Designing a minibinder for a YwqK family antitoxin

The starting design is a 94-residue minibinder that lays a helix and several strands against its target, a YwqK family toxin-antitoxin system antitoxin from unclassified Flavobacteriales, or possibly one domain of it. Nothing here is measured: all structures are computed, and each reported effect rests on a model's assessment of the interface.

Target sequence: MKYIIVFISFLISFNICAQKNGEWIKKNSEGIIMEKGFYNNKKKDGEWSYYYDDGIISLKATYFKGVLNGESLRYDLKGNMIADLHYIDGKITGEQTYYYPNGNVLSKGEMENGKENGAWKYFNPNGDLAGYVKYENGIQINELSKKK

Starting binder sequence: EEEESKQYIIKIRLTRFDEDGDVTIKVNVEIFEIVDGELDLDESFTVDLHYPSGLDDEEYFPLVYQELEELLDEAKDEYGDNFIGKQMMFNDLR

Folding the sequences together gives this model.
Amino acid sequence: MKYIIVFISFLISFNICAQKNGEWIKKNSEGIIMEKGFYNNKKKDGEWSYYYDDGIISLKATYFKGVLNGESLRYDLKGNMIADLHYIDGKITGEQTYYYPNGNVLSKGEMENGKENGAWKYFNPNGDLAGYVKYENGIQINELSKKK
Amino acid sequence: EEEESKQYIIKIRLTRFDEDGDVTIKVNVEIFEIVDGELDLDESFTVDLHYPSGLDDEEYFPLVYQELEELLDEAKDEYGDNFIGKQMMFNDLR
């Protein structure tokens, strides 16, 4: 009797592992790709792409074991890159950069625990530094927002 | 005119709320004027967008972004060429 129970348990584990996914593609009702990427052990893994309804790229995200981990690139409706974001273990963290449609930096700064933290620099569309704001735990500190 | 001396940046924060099979994306919009090297809050408001459940945040983003662009085009018409950029971020609150 013990050997039968052990055999069934092993067979169930083996069947679960055999259900691994590879390439994934989702389309809208017009046949346009809305998202694509790879599954490893039923979890999103590696680069995933998401699209607007007209097929223009909207987001390239990097996953590890089903959570955001690494670089994520966001795009506007014309396909211009508007953000370069970084995630660790599903949380936005480290340096984030936002862009104007012309490719110049709009802003850059750090995120900690999903919130702005430290100095964020803001730039004019021509690339010149326009100003900065300082954050603590996502809250703008008063010297930069309320003075003058 | 004097419009070209003022510059505005829009910050947009998206927060997802799930309730009873529906998804609400709360859109917090802050419009900042750039004054003497600082960002001064000029206007702030919230808009709620409603969607069917069953999608990941990454799948909602293109839907939300497209809908917001239509709304912000109306705001851009009011501010003219003084609207120089927008920063849009999705709060990955679970």
């Amino acid at each position: 009797m013990k050997y039968i129970i052990v055999f069934i348990s092993f067979l169930i584990s083996f069947n679960i592992c055999a259900q691994k996914n590879g390439e994934w593609i989702k389309k809208n009702s017009e046949g346009i790709i809305m998202e694509k990427g790879f599954y490893n052990n039923k979890k999103k893994d590696g680069e995933w792409s998401y699209y607007y309804d007209d097929g223009i790229i909207s987001l390239k995200a990097t996953y590890f074991k089903g959570v955001l981990n690494g670089e994520s690139l966001r795009y506007d409706l014309k396909g211009n890159m508007i953000a370069d974001l970084h995630y660790i273990d599903g949380k936005i963290t480290g340096e984030q950069t936002y862009y104007y449609p012309n490719g110049n930096v709009l802003s850059k700064g750090e995120m900690e625990n999903g919130k702005e933290n430290g100095a964020w620099k803001y730039f004019n569309p021509n690339g010149d530094l326009a100003g900065y704001v300082k954050y603590e735990n996502g809250i703008q500190i008063n010297e930069l927002s309320k003075k003058k | 005119e004097e419009e070209e001396s003022k510059q505005y940046i829009i910050k947009i924060r998206l927060t997802r709320f799930d309730e009873d099979g529906d998804v609400t994306i709360k859109v917090n919009v802050e419009i900042f004027e750039i004054v003497d090297g600082e960002l001064d809050l000029d206007e702030s408001f919230t808009v709620d967008l409603h969607y069917p459940s069953g999608l990941d945040d990454e799948e909602y983003f293109p839907l939300v972004y497209q809908e917001l662009e239509e709304l912000l085009d109306e705001a851009k018409d009011e501010y003219g060429d003084n609207f120089i950029g927008k920063q849009m971020m999705f709060n990955d609150l679970r």

The binder's helix, from E58 to E69, rests against target Y50, Y52, Y63, R74 and L77. On its first strand, K11 and R13 form salt bridges with target E116. Binder Q87, M89 and F90 lie against target Y98, M111 and R74, respectively. Each candidate carries substitutions in the binder and is compared with the reference, the best design so far, which is initially the starting design.

1. What happens with E38Q, P62L and M89I? Prediction: the candidate binds more weakly. On the third strand, Q38 gives up a contact with target L144 and only grazes its surroundings. Helix residue L62 meets target Y52 as proline does, while the branched I89, in a loop, keeps target M111 but loses E116. Thinner packing may explain the decline, and the starting design remains the reference.

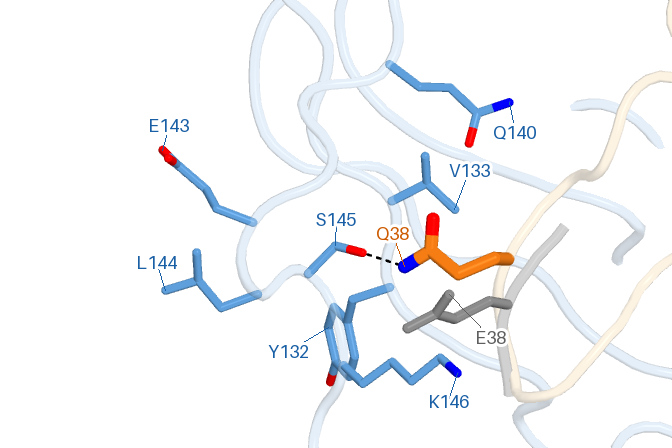
E38Q is shown near target Y132, Q140 and L144, with the old side chain gray, the new one orange and target residues blue. In every panel, a dashed line is a polar contact in that particular model; the description keeps to bonds found in a majority of the models.

2. How do D56I, E69K and M89F fare? Prediction: they come out far behind. Isoleucine cannot keep the salt bridge from loop residue D56 to target K44, and K69 scarcely reaches target L77. The bulky F89 trades target M111 and E116 for Y98 and L106. The binder also settles in a different position, so the damage is hard to assign.

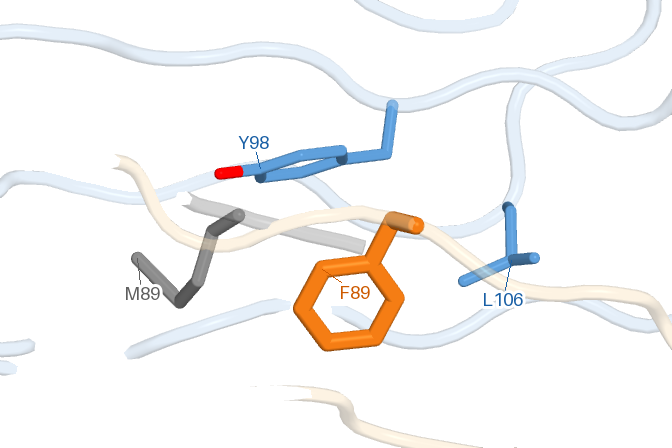
M89F is shown with target Y98 and L106, the old binder overlaid on the new pose.

3. What follows from G54D, E59R and F61W? Prediction: weaker binding. Position 54, in a loop, stays clear of the target. R59 hydrogen-bonds to the backbone of target Y51 but gives up glutamate's salt bridge to K26 and its packing against Y50. W61 extends from target R74 to S58 and I82, yet the larger ring's extra contacts do not carry the combination.

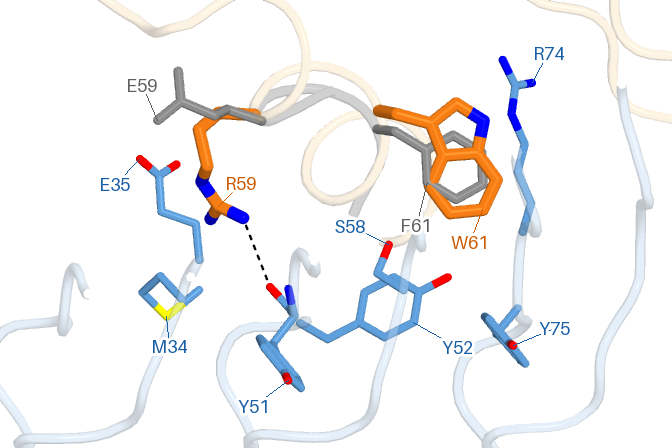
F61W and E59R are shown among target M34, E35, Y51, S58 and R74.

4. What about F32M, M89L and F90L? Prediction: binding is about the same, and the reference stays. Position 32, on the second strand, has little contact to lose. L89 keeps target M111 and exchanges E116 for Y98, while L90 takes over the contact with target R74. These hydrophobic replacements appear to do much the same job as the originals.

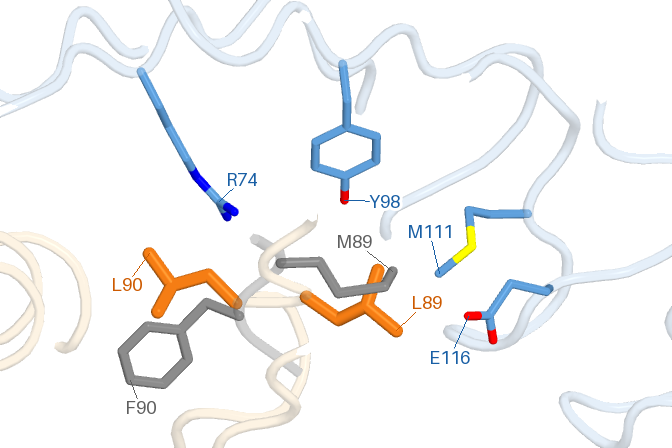
M89L and F90L are shown beside target R74, Y98, M111 and E116.

5. Where do E59T, G85E and Q87M lead? Prediction: the candidate falls far behind, and the model cannot place it reliably. In the reference, E59 pairs with target K26, G85 lies near target Y100 and L106, and Q87 hydrogen-bonds to target S107. The new side chains may remove the polar links or crowd the glycine's space, but no dependable structure shows which matters.

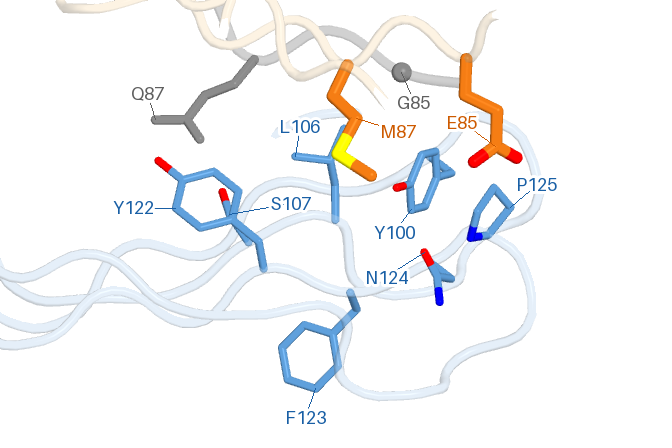
Q87M and G85E are overlaid on the reference pose near target Y100, L106, S107 and Y122.

6. How does the binder respond to E59K, E69V and D92R? Prediction: it binds more weakly. Reversing the charge at 59 creates a salt bridge with target E35 but places lysine beside target K26, apparently exchanging one repulsion for another. V69 still touches target L77, although binder Q66 no longer does. Loop position 92 finds no lasting partner with either charge.

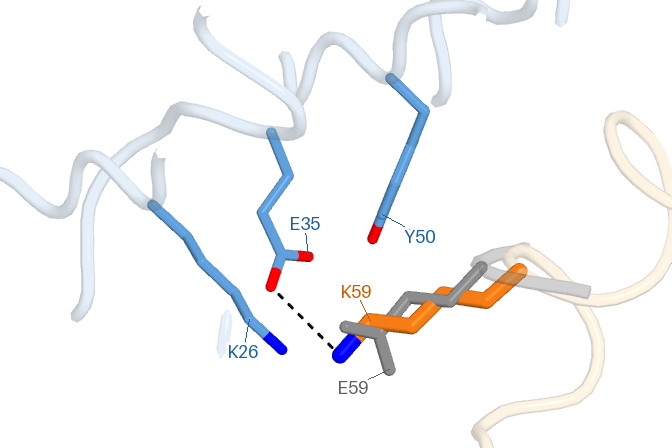
E59K is shown with target K26, E35 and Y50.

7. What do Q66R, Q87E and F90P bring? Prediction: tighter binding, making this the new reference. R66 keeps the helix against target L77 and adds salt bridges to D53 and D54. On the fourth strand, E87 retains target Y98 and S107, reaches L106 and accepts a hydrogen bond from Y122, despite the nearby negative charge of E116. P90 leaves target R74 for the hydrophobic I92 and M111. Any of these could contribute, and all are carried forward.

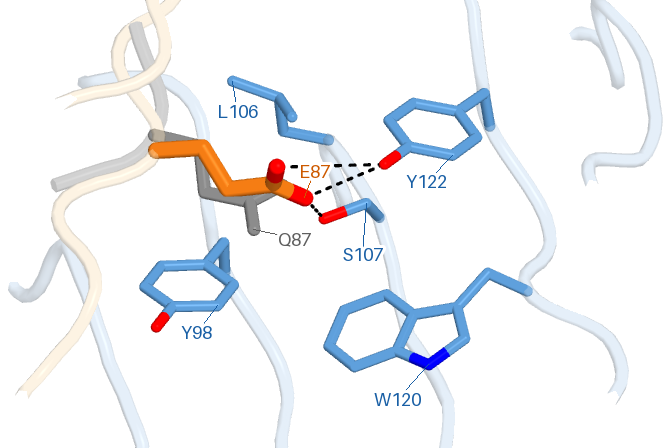
Q87E is shown among target Y98, L106, S107, W120 and Y122.

8. What is the effect of D36E, E69D and M88R? Prediction: the candidate comes out behind. The longer E36 reaches from its loop to target K147, and D69 keeps target L77. R88 rests against target Y98 but loses the backbone hydrogen bonds that M88 makes with R74 and Y98. This is a plausible cost, since changing a side chain can displace the backbone beneath it.

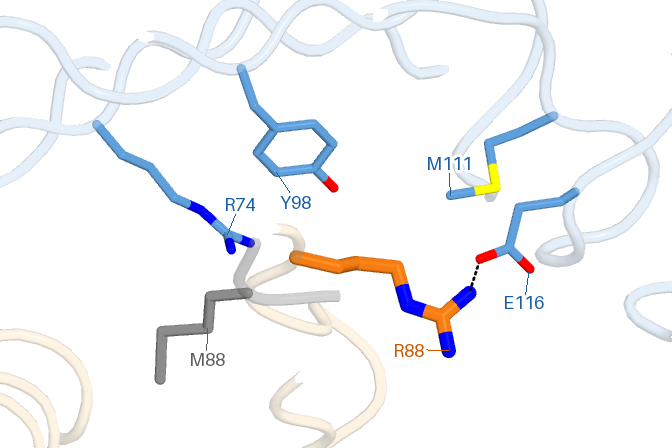
M88R is shown near target R74, Y98, M111 and E116.

9. How do N28L, F32R and R94Q compare? Prediction: this candidate binds more tightly and becomes the reference, with all three substitutions retained. Their own contacts do not explain why: strand position 28 and terminal position 94 stay off the target, and R32 only brushes target Q140. Elsewhere, binder I9 gains target Y100, R13 bonds to the backbone of target G138, and D56 switches from target K44 to Y63, which binder E58 releases. The effect may be indirect.

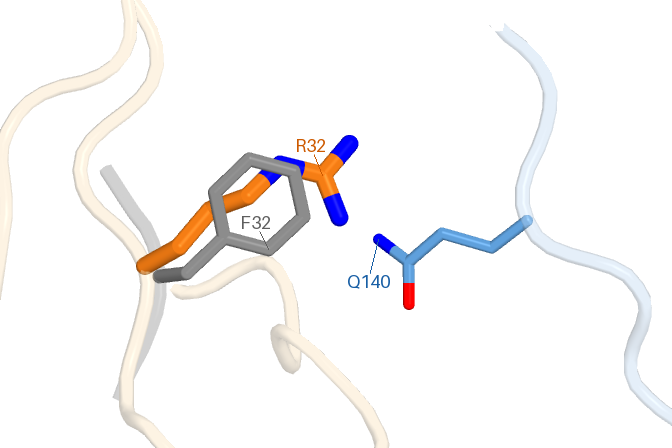
F32R is shown beside target Q140.

10. What comes of P62I, M88I and M89V? Prediction: much weaker binding, with the binder repositioned. I62 preserves the contacts with target Y52 and S58. However, I88 loses the backbone bond to target R74, and the short V89 keeps M111 while losing Y98 and E116. Side chains that branch close to the backbone may fit this stretch less well than flexible methionines.

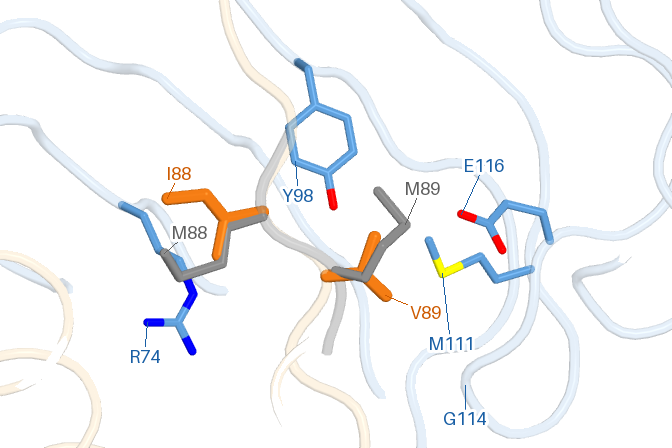
M89V and M88I are shown with target R74, Y98, M111 and E116.

11. What happens with V35I, D56T and F61W? Prediction: the candidate trails the reference. Strand position 35 remains away from the target. T56 loses aspartate's hydrogen bond to target Y63 and its contact with L68. W61 hydrogen-bonds to target S58 and keeps R74 but leaves I82. The losses at 56 may matter, and tryptophan again fails to lift the combination.

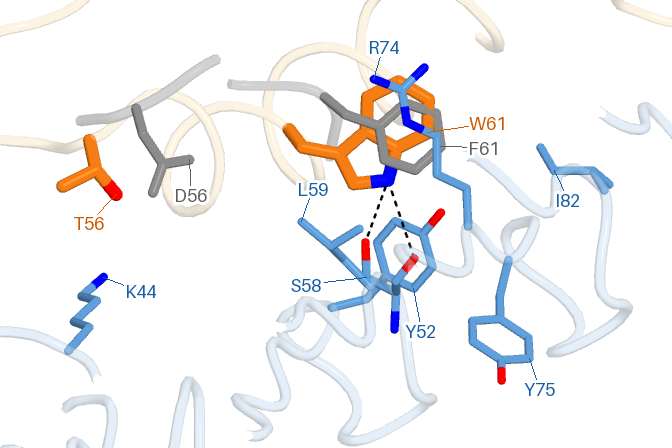
F61W and D56T are shown near target K44, S58, R74 and I82.

12. How do Q7I, R13E and P62W turn out? Prediction: far behind, with no trustworthy placement on the target. In the reference, Q7 touches target P125, R13 pairs with target E116, and P62 fits against target Y52 and S58. Likely problems are an acid at 13 facing another acid and a large ring in proline's small space.

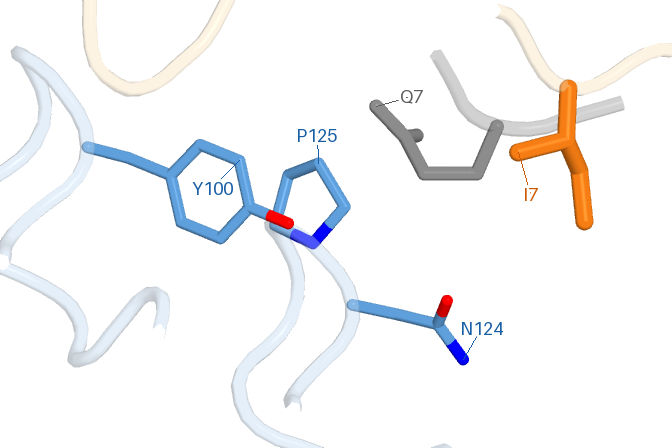
Q7I is overlaid on the reference pose beside target Y100, N124 and P125.

13. What do K11E, E58D and M89E do? Prediction: binding is far weaker, and the binder sits differently. E11 still bonds to target Y122 but loses the E116 salt bridge, while E89 trades methionine's packing for a negative charge beside that same target glutamate. The shorter D58 leaves target S72, R74 and Y87 for K44, Y50 and Y63. Both charge mismatch and lost reach probably count.

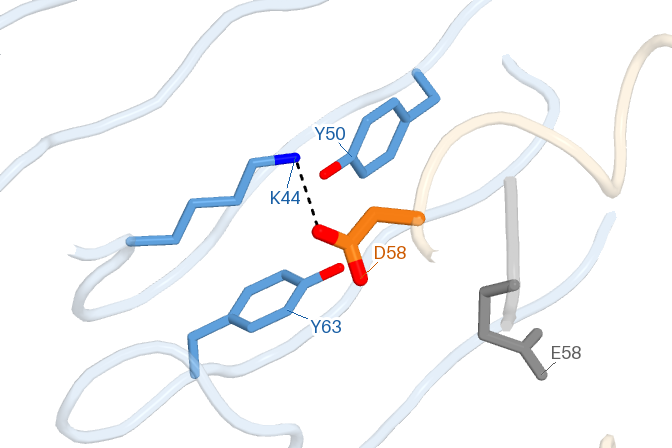
E58D is shown with target K44, Y50 and Y63, the old binder overlaid on the new pose.

14. What about R32Y, P62L and M89R? Prediction: the candidate lands far behind, in an altered pose. Y32 makes only glancing contact with target Q140, and L62 keeps target Y52 but loses S58. R89 forms a salt bridge with target E116 and bonds to Y122, but abandons Y98 and M111. Binder K11 meanwhile loses its own bridge to E116, so the new pairing may simply displace an existing one.

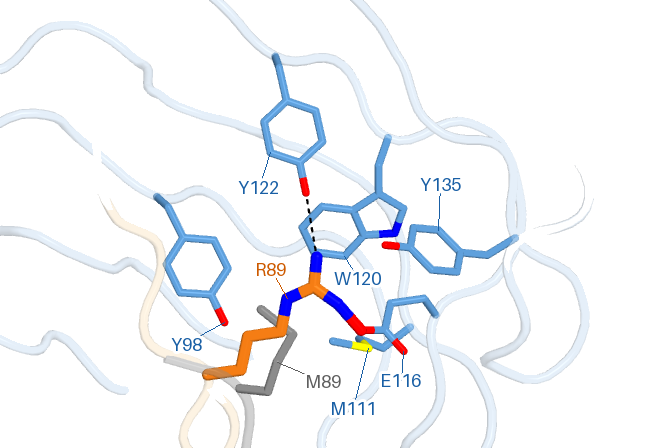
M89R is shown among target Y98, M111, E116 and Y122.

15. Where do K11E, L39G and E59D leave the design? Prediction: far behind, without a credible bound arrangement. E11 reverses the charge that pairs with target E116. Glycine removes the third-strand leucine that lies against target Y122 and V133, and D59 shortens the acid that reaches target K44. Each is a possible cause.

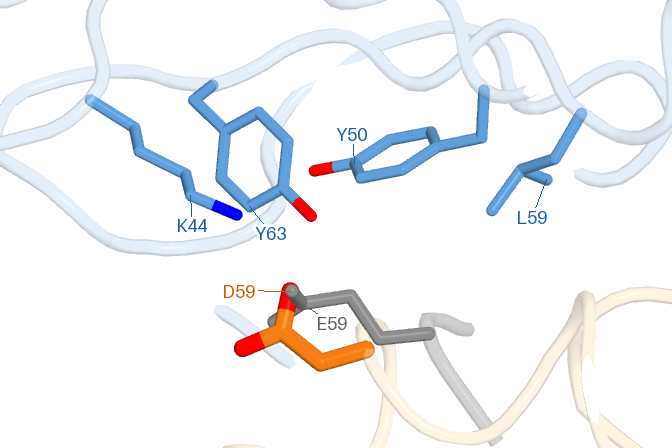
E59D is overlaid on the reference pose near target K44, Y50, L59 and Y63.

16. What results from D36S, E87N and M88L? Prediction: weaker binding. S36 only skims target K146. The shorter, neutral N87 holds target Y98, L106 and S107 but loses Y122, and L88 keeps the backbone bond to target Y98 without the one to R74. Binder K11 also lets go of Y122, suggesting a looser grip around this tyrosine.

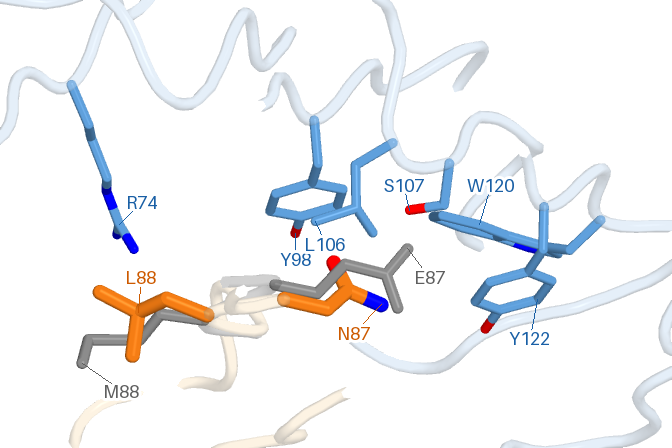
E87N and M88L are shown with target R74, Y98, S107 and Y122.

17. How does the helix take E58M, F61Q and P62V? Prediction: the candidate binds much more weakly. M58 still touches target L59 and L68 but cannot reproduce glutamate's polar links to S72, R74 and Y87. Q61 hydrogen-bonds to target R74 in place of ring packing against R74 and I82, while V62 adds target L59. Losing the network around 58 is a likely cost.

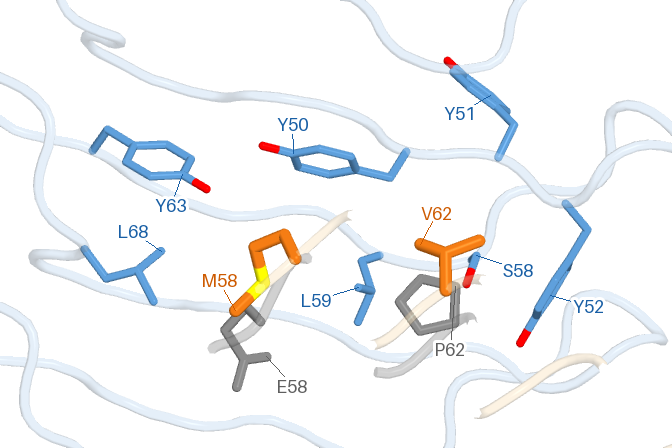
E58M and P62V are shown among target Y50, Y52, S58, L59 and L68.

18. What follows from Q7M, D36E and E87D? Prediction: the candidate comes out behind, and its placement changes. M7 loses target P125, and E36 has no stable partner. D87 keeps target Y98 and S107 but falls short of L106 and Y122. Since the charge at 87 is preserved, side-chain length may matter here, though the substitution is not isolated.

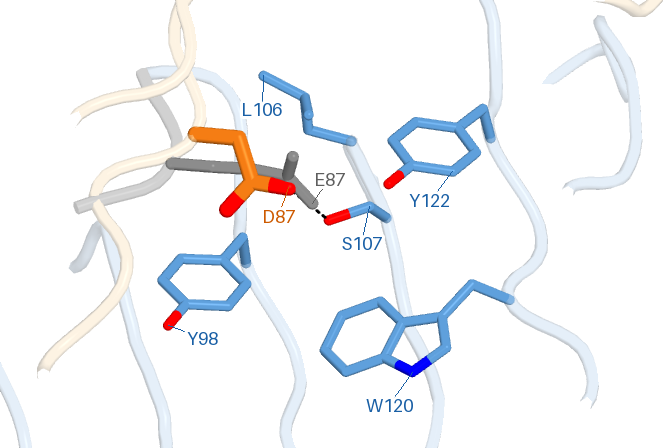
E87D is shown near target Y98, L106, S107 and Y122.

The best design overall is candidate 9, carrying N28L, F32R, Q66R, Q87E, F90P and R94Q. It is predicted to bind much more tightly than the starting design, and its modelled interface is confident.

Final binder sequence: EEEESKQYIIKIRLTRFDEDGDVTIKVLVEIREIVDGELDLDESFTVDLHYPSGLDDEEYFPLVYRELEELLDEAKDEYGDNFIGKEMMPNDLQ

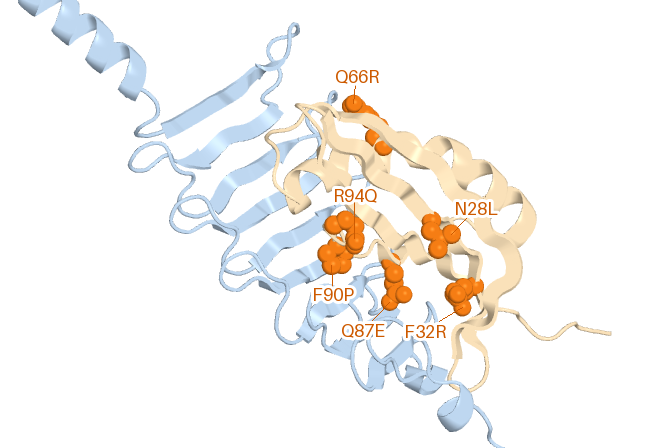
The final complex is shown with the target pale blue, the binder pale orange and the side chains that differ from the start as orange spheres.

What does this target want from a binder? Substitutions always come in groups here, so preferences at single positions are inferences. Along the helix, the predictions favor glutamate at 58 for target S72, R74 and Y87, glutamate at 59 for target K44, and arginine at 66 for target D53. Binder F61, P62 and Y65 supply packing against target Y52, L77 and I82, while nearby D56 bonds to target Y63. On the strands, they favor positive side chains at 11 and 13 facing target E116, and hydrophobic ones at 9 and 39 against target Y122.

From 87 to 90, the predictions favor a glutamate long enough to reach target Y122, a methionine whose backbone bonds to target R74 and Y98, and then methionine and proline against target M111. Leucine at 89 appears tolerable in the starting design. They disfavor combinations that put acids at 11 or 13, charge at 89, shorter side chains at 58 or 87, or replacements at 59, 61, 62 or 88. A new contact often comes at the expense of an old one, so each is best judged by what it displaces.